The target is a sigma-70 family RNA polymerase sigma factor from Collinsella.

Target sequence: MVPILRRGEISPTLAQFRLYWFVALDMERQKTRRKIDLMRPEGDPRRERALYCMGRQEEVLDRAYADMREMAPTVGERAVEVITAHYLEGEDWHDLSARIGIAYDKCKKIAYRAFREYDAAT

Starting minibinder, 87 residues: MKKSDIINELIEALENAKNKSEAIDAILETKSFYFVLGPSLGKKLVKGGRKFFKKNADDLEDIDDLSPKKVKKLADDLLKALKKAQA

Every structure and every change in binding described here is a computational prediction, not a measurement.

Round 1 makes the edit E61Q in binder helix 3, and the result is a predicted loss in affinity. The edit removes a negative charge at nearly constant size. Neither design can be placed reliably on the target, so no contacts explain the loss. The starting design remains the reference, the best design so far, on which each new edit is made.

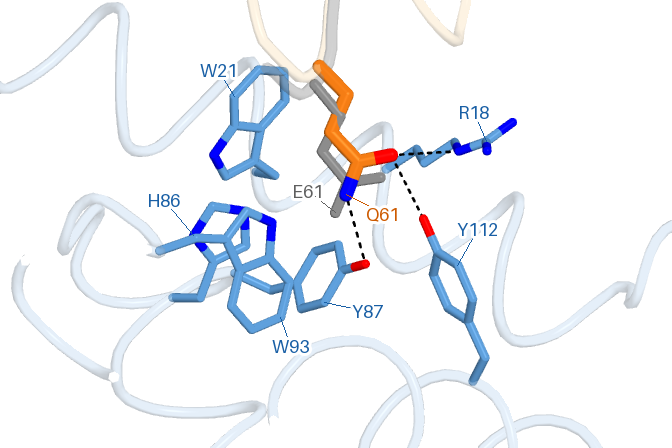
Binder edit E61Q, with the old side chain in gray, the new one in orange, and target residues including R18, W21 and Y112 in blue. Throughout, dashed lines are the polar contacts of just the one model drawn; the discussion ignores those that don't recur across predictions.

In round 2, the variant pairing E61Q with F35Y in helix 2 is a weaker predicted binder than the reference. F35Y adds a hydroxyl to an aromatic ring, but the binding mode is still unresolved and offers no explanation. Both edits are dropped.

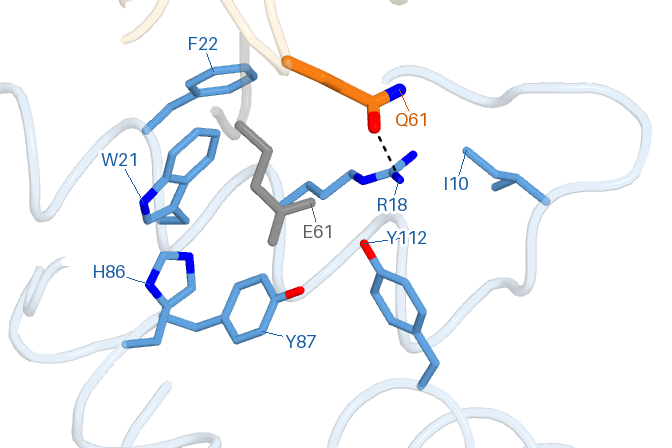
The E61Q edit of this pair, with target R18, W21, F22 and Y112.

When round 3 introduces E9W in helix 1 and L28I in helix 2, predicted binding improves greatly. A well-defined complex now appears. Binder W9 lies against target R49, and binder I28 nestles among target F22, L25, D26 and R29. Tryptophan offers a broad face to an arginine, while isoleucine, branched closer to the backbone than leucine, may fit the target's helical surface more closely. This round alone cannot divide the credit. The double variant becomes the reference.

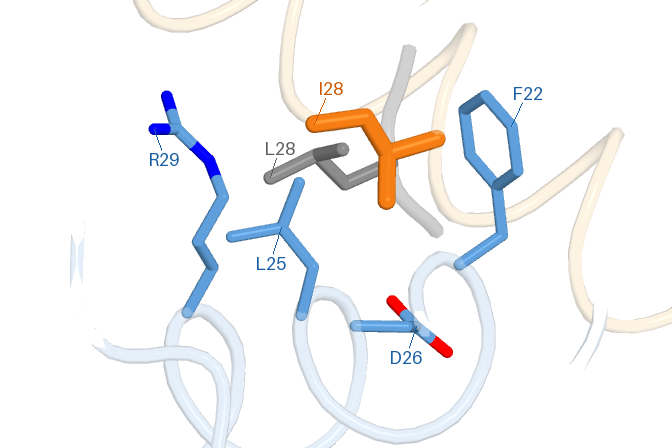
Binder edit L28I, with target F22, L25, D26 and R29.

Round 4 tests K31R in helix 2 and gives a large loss in computed affinity. Like the lysine, the arginine touches target F22, and it adds a salt bridge to target D26. However, the binder shifts: its I24 and D25 let go of target R29, and its I28 leaves target L25. The new ion pair probably costs more in overall fit than it returns.

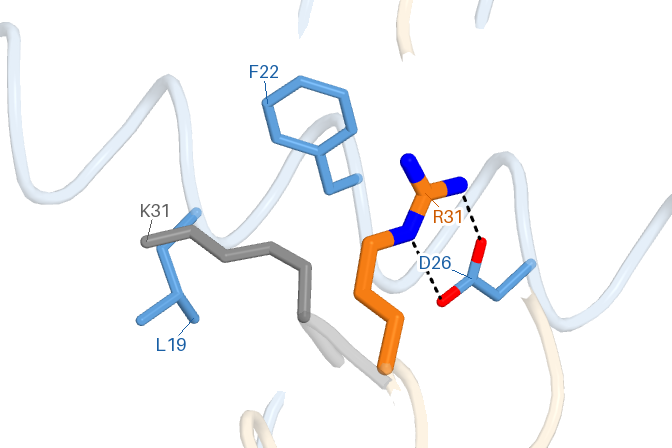
Binder edit K31R, with target L19, F22 and D26.

In round 5, the variant carrying W9K and E61A is a far weaker predicted binder. In the reference, binder E61 forms a salt bridge with target R18 and a hydrogen bond with target Y112. The variant docks differently, with A61 only grazing target Q30 and R33 and K9 finding no lasting partner. Lysine may be repelled by target R49, and alanine cannot replace the polar contacts, so either edit could be responsible.

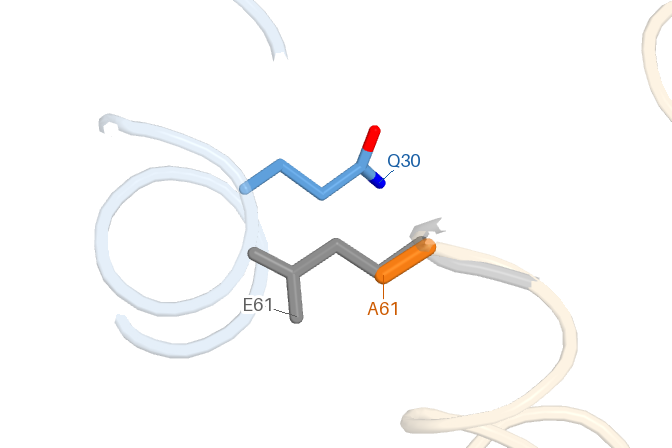
Binder edit E61A near target Q30, with the old binder superimposed on the new pose.

When round 6 introduces E29W into helix 2, modelled binding declines sharply. Binder E29 rests against target D26, hydrogen-bonds to target Q30 and forms salt bridges with target R33 and R49. With tryptophan there, the complex is no longer well defined. A bulky neutral ring presumably cannot serve this charged, polar patch.

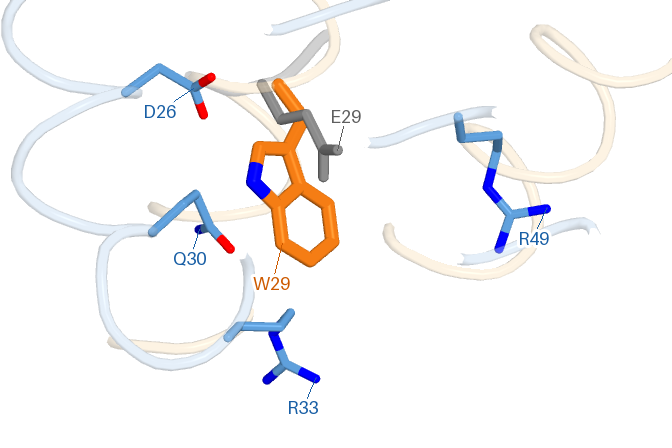
Binder edit E29W, with target D26, Q30, R33 and R49.

Round 7 tries I28A, for a large predicted loss in affinity. Alanine still meets target L25 and D26 but no longer reaches F22 or R29. Nearby, binder E29 loses its hydrogen bond to target Q30, and binder F33 parts from target C53. Although other contacts form, the bulk of isoleucine seems necessary to seat helix 2.

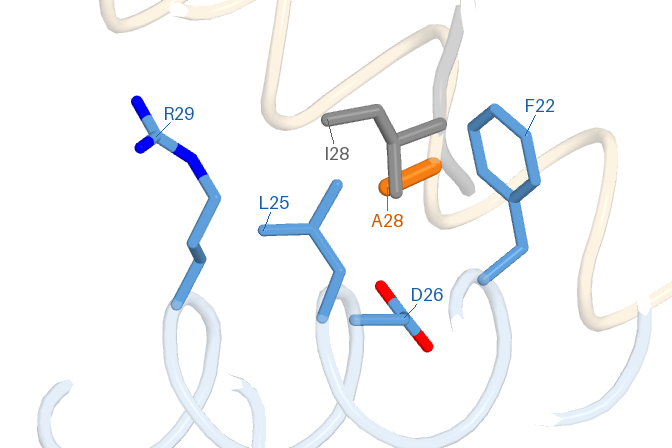
Binder edit I28A, with target F22, L25, D26 and R29.

In round 8, the F35L variant is predicted to be a much weaker binder. Binder F35 spans a hydrophobic patch made of target L19, Y20, V23 and V60, of which leucine retains only V23. Being nonpolar is apparently not enough here, and the reach and flat shape of the ring likely matter.

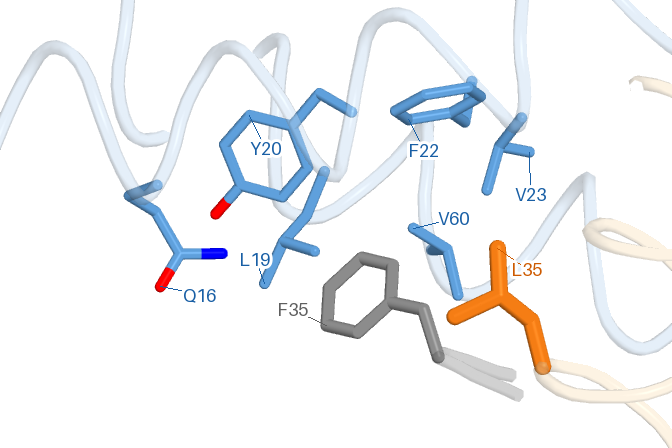
Binder edit F35L, with target L19, Y20, V23 and V60.

When round 9 introduces W9K and D25Q together, predicted binding falls steeply. The edits remove both the ring that covers target R49 and the helix 2 carboxylate that pairs with target R29, and the binder loses its settled position. A more positive binder plausibly suits this arginine-rich surface poorly, though the effects of the two edits cannot be separated.

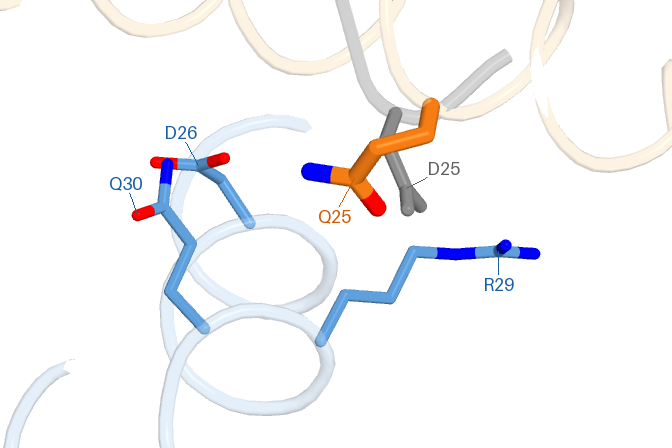
Binder edit D25Q, with target D26, R29 and Q30.

Round 10 combines I28L and F33V, with a large loss in computed affinity. The first edit restores the starting leucine at the site beside target F22 and L25. The second shrinks a helix 2 ring that lies against target C53 and Q57. No dependable binding mode remains, as in the earlier designs with L28, but the missing ring may also contribute.

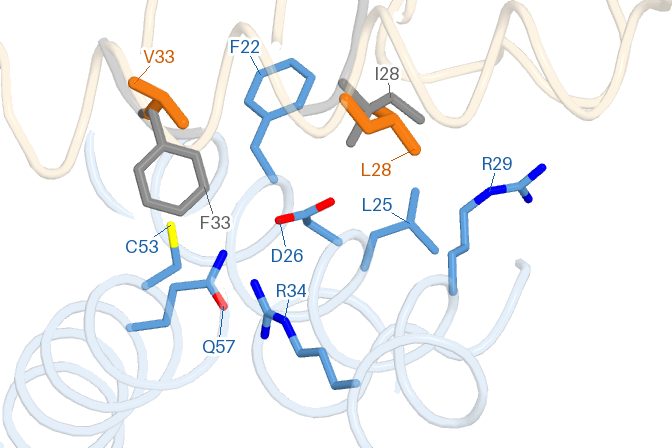
Binder edits I28L and F33V, with target F22, L25, C53 and Q57.

In round 11, the W9Q variant is a far weaker predicted binder. Glutamine stays against target R49 and even hydrogen-bonds to it. Elsewhere, hydrogen bonds are lost between binder E29 and target Q30 and, through the backbone, between binder V36 and target R56. A small neutral amide appears to be a poor substitute for the broad indole surface.

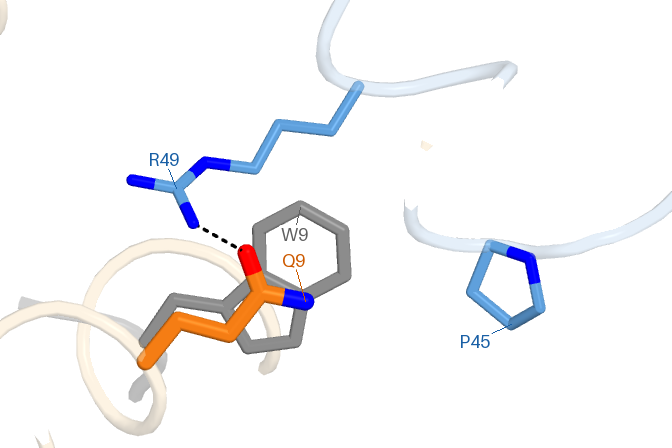
Binder edit W9Q, with target P45 and R49.

When round 12 introduces E29R and S32I into helix 2, modelled binding declines. Binder position 29 gives up its salt bridges and now holds a positive charge close to target R33. Binder position 32 stays against target D26 but trades a hydrogen bond to target Q57 for contact with target V23, while binder F35 loses target Y20 and V23. Both repulsion and disturbed packing are plausible causes.

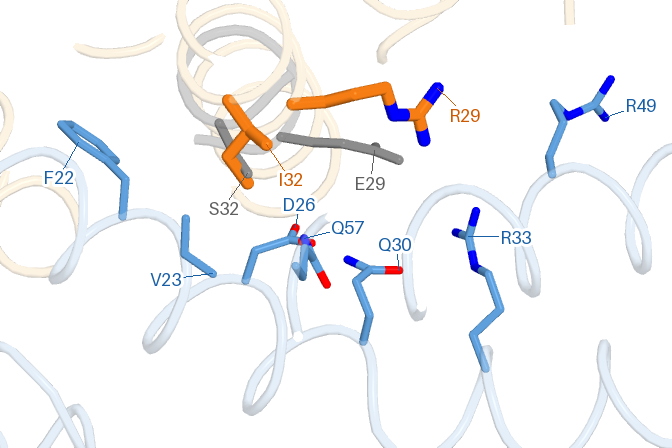
Binder edits S32I and E29R, with target V23, D26, R33, R49 and Q57.

Round 13 makes the edit W9E, giving a predicted loss in affinity, though a milder one than W9Q. The glutamate lies along target R49 and forms a salt bridge with it, which may partly offset the missing ring. This variant is also simply the starting design plus L28I, and it still docks in a defined way. That suggests I28 is enough to establish the binding mode, with W9 adding to it.

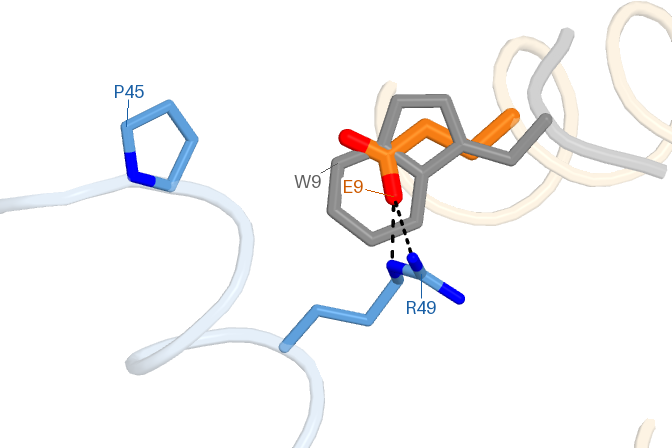
Binder edit W9E, with target P45 and R49.

In round 14, the variant with W9R and S32F is a much weaker predicted binder. It has no reliable placement, so any explanation rests on the old contacts. Binder R9 would face the like charge of target R49, and a phenyl ring could crowd the space where binder S32 meets target D26 and Q57.

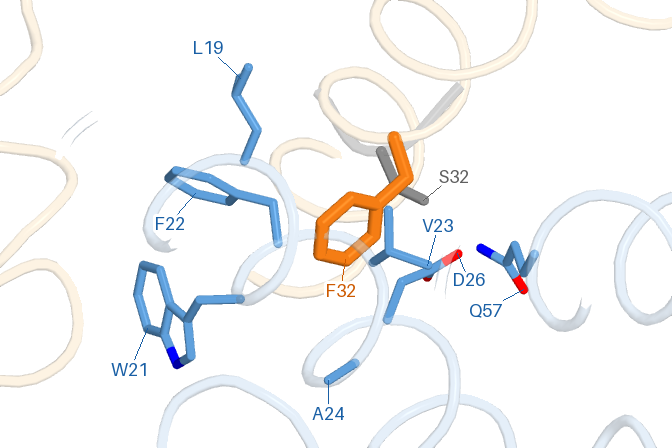
Binder edit S32F, with the variant overlaid on the earlier design's pose near target F22, V23, D26 and Q57.

When round 15 introduces F35W, computed binding drops sharply. Tryptophan keeps target L19, Y20 and V60 and extends to Q16, but it loses V23. Since both the smaller leucine and the larger tryptophan fare badly, this patch seems to select for the shape of phenylalanine. The round 3 design is still the reference.

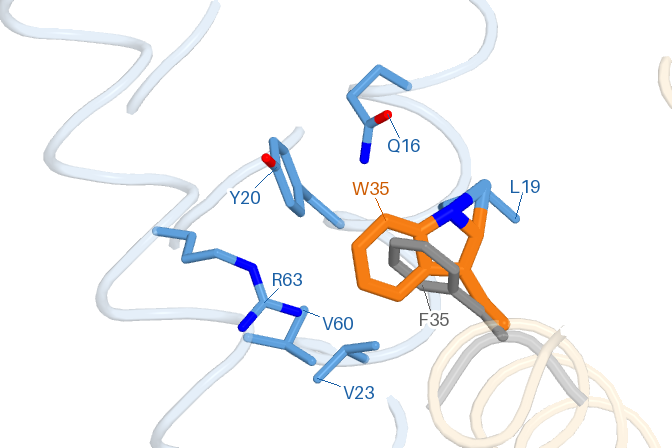
Binder edit F35W, with target Q16, L19, Y20, V23 and V60.

Round 16 returns to E61Q, and the result is a predicted gain in affinity. Glutamine replaces the salt bridge to target R18 with a hydrogen bond and close packing, and gives up the bond to target Y112. Binder V36 gains contact with target V60, while binder D62 loses a salt bridge to target K108. Better packing may outweigh the lost ion pairs, although the contacts do not settle this. The same edit was unfavorable in round 1, so its value depends on the surrounding design. It now joins the reference.

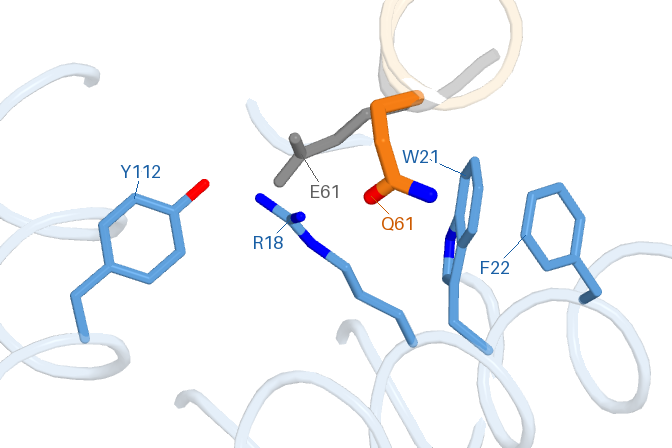
Binder edit E61Q, with target R18, W21, F22 and Y112.

In round 17, the S40E variant is a stronger predicted binder than this new reference. Binder S40 sits in a loop and has no persistent contact with the target. The longer, negatively charged glutamate reaches target R56 and forms a salt bridge, probably helping because it adds an interaction where there was none to sacrifice. The edit is kept.

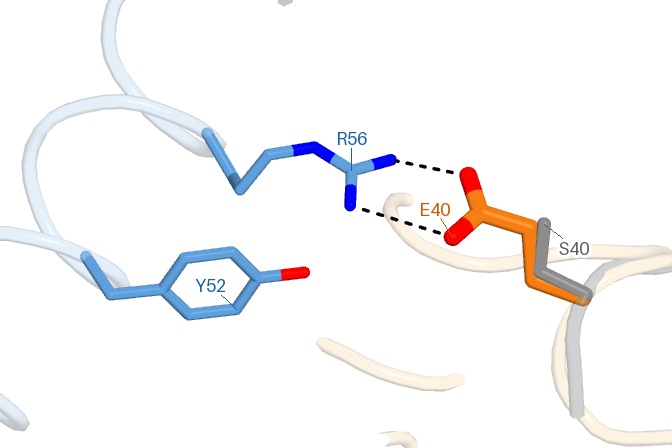
Binder edit S40E, with target Y52 and R56.

The best design overall carries E9W, L28I, S40E and E61Q. Its modelled interface is well defined, and it is predicted to bind far better than the starting design.

Final sequence: MKKSDIINWLIEALENAKNKSEAIDAIIETKSFYFVLGPELGKKLVKGGRKFFKKNADDLQDIDDLSPKKVKKLADDLLKALKKAQA

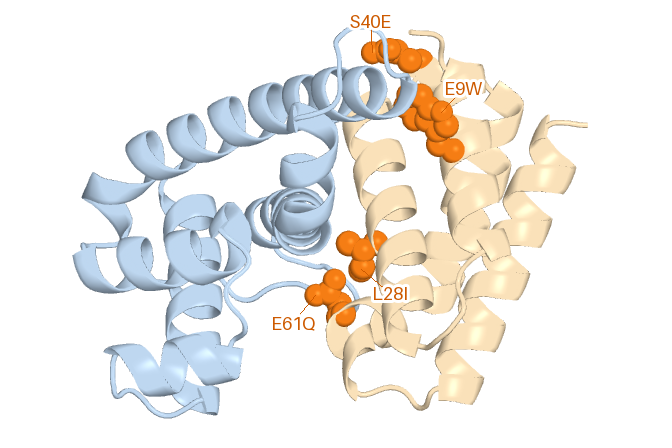
The whole final complex, with the target in pale blue, the binder in pale orange and the side chains that differ from the start as orange spheres.

For this target, the predictions favor a binder whose helix 2 presents closely fitted nonpolar side chains. These are isoleucine at position 28 against target F22 and L25, and phenylalanine at 35 across target L19, Y20, V23 and V60. Binder S32 and F33 also sit in the interface, meeting target Q57, though neither was edited alone.

Around this core, the favored side chains complement the target's arginines. Acidic binder residues pair with them: E29 with target R33 and R49, E40 with target R56 and, on less direct evidence, D25 with target R29. A salt bridge is not always the preferred partner, however. Tryptophan at binder position 9 does better than glutamate against target R49, and once the binder is seated, so does glutamine at 61 against target R18.

The predictions argue against shrinking binder position 28, resizing 35, removing the acid at 29 or lengthening K31 to arginine. Edits tested only in pairs also caution against positive charge at binder position 9 and bulk at 32.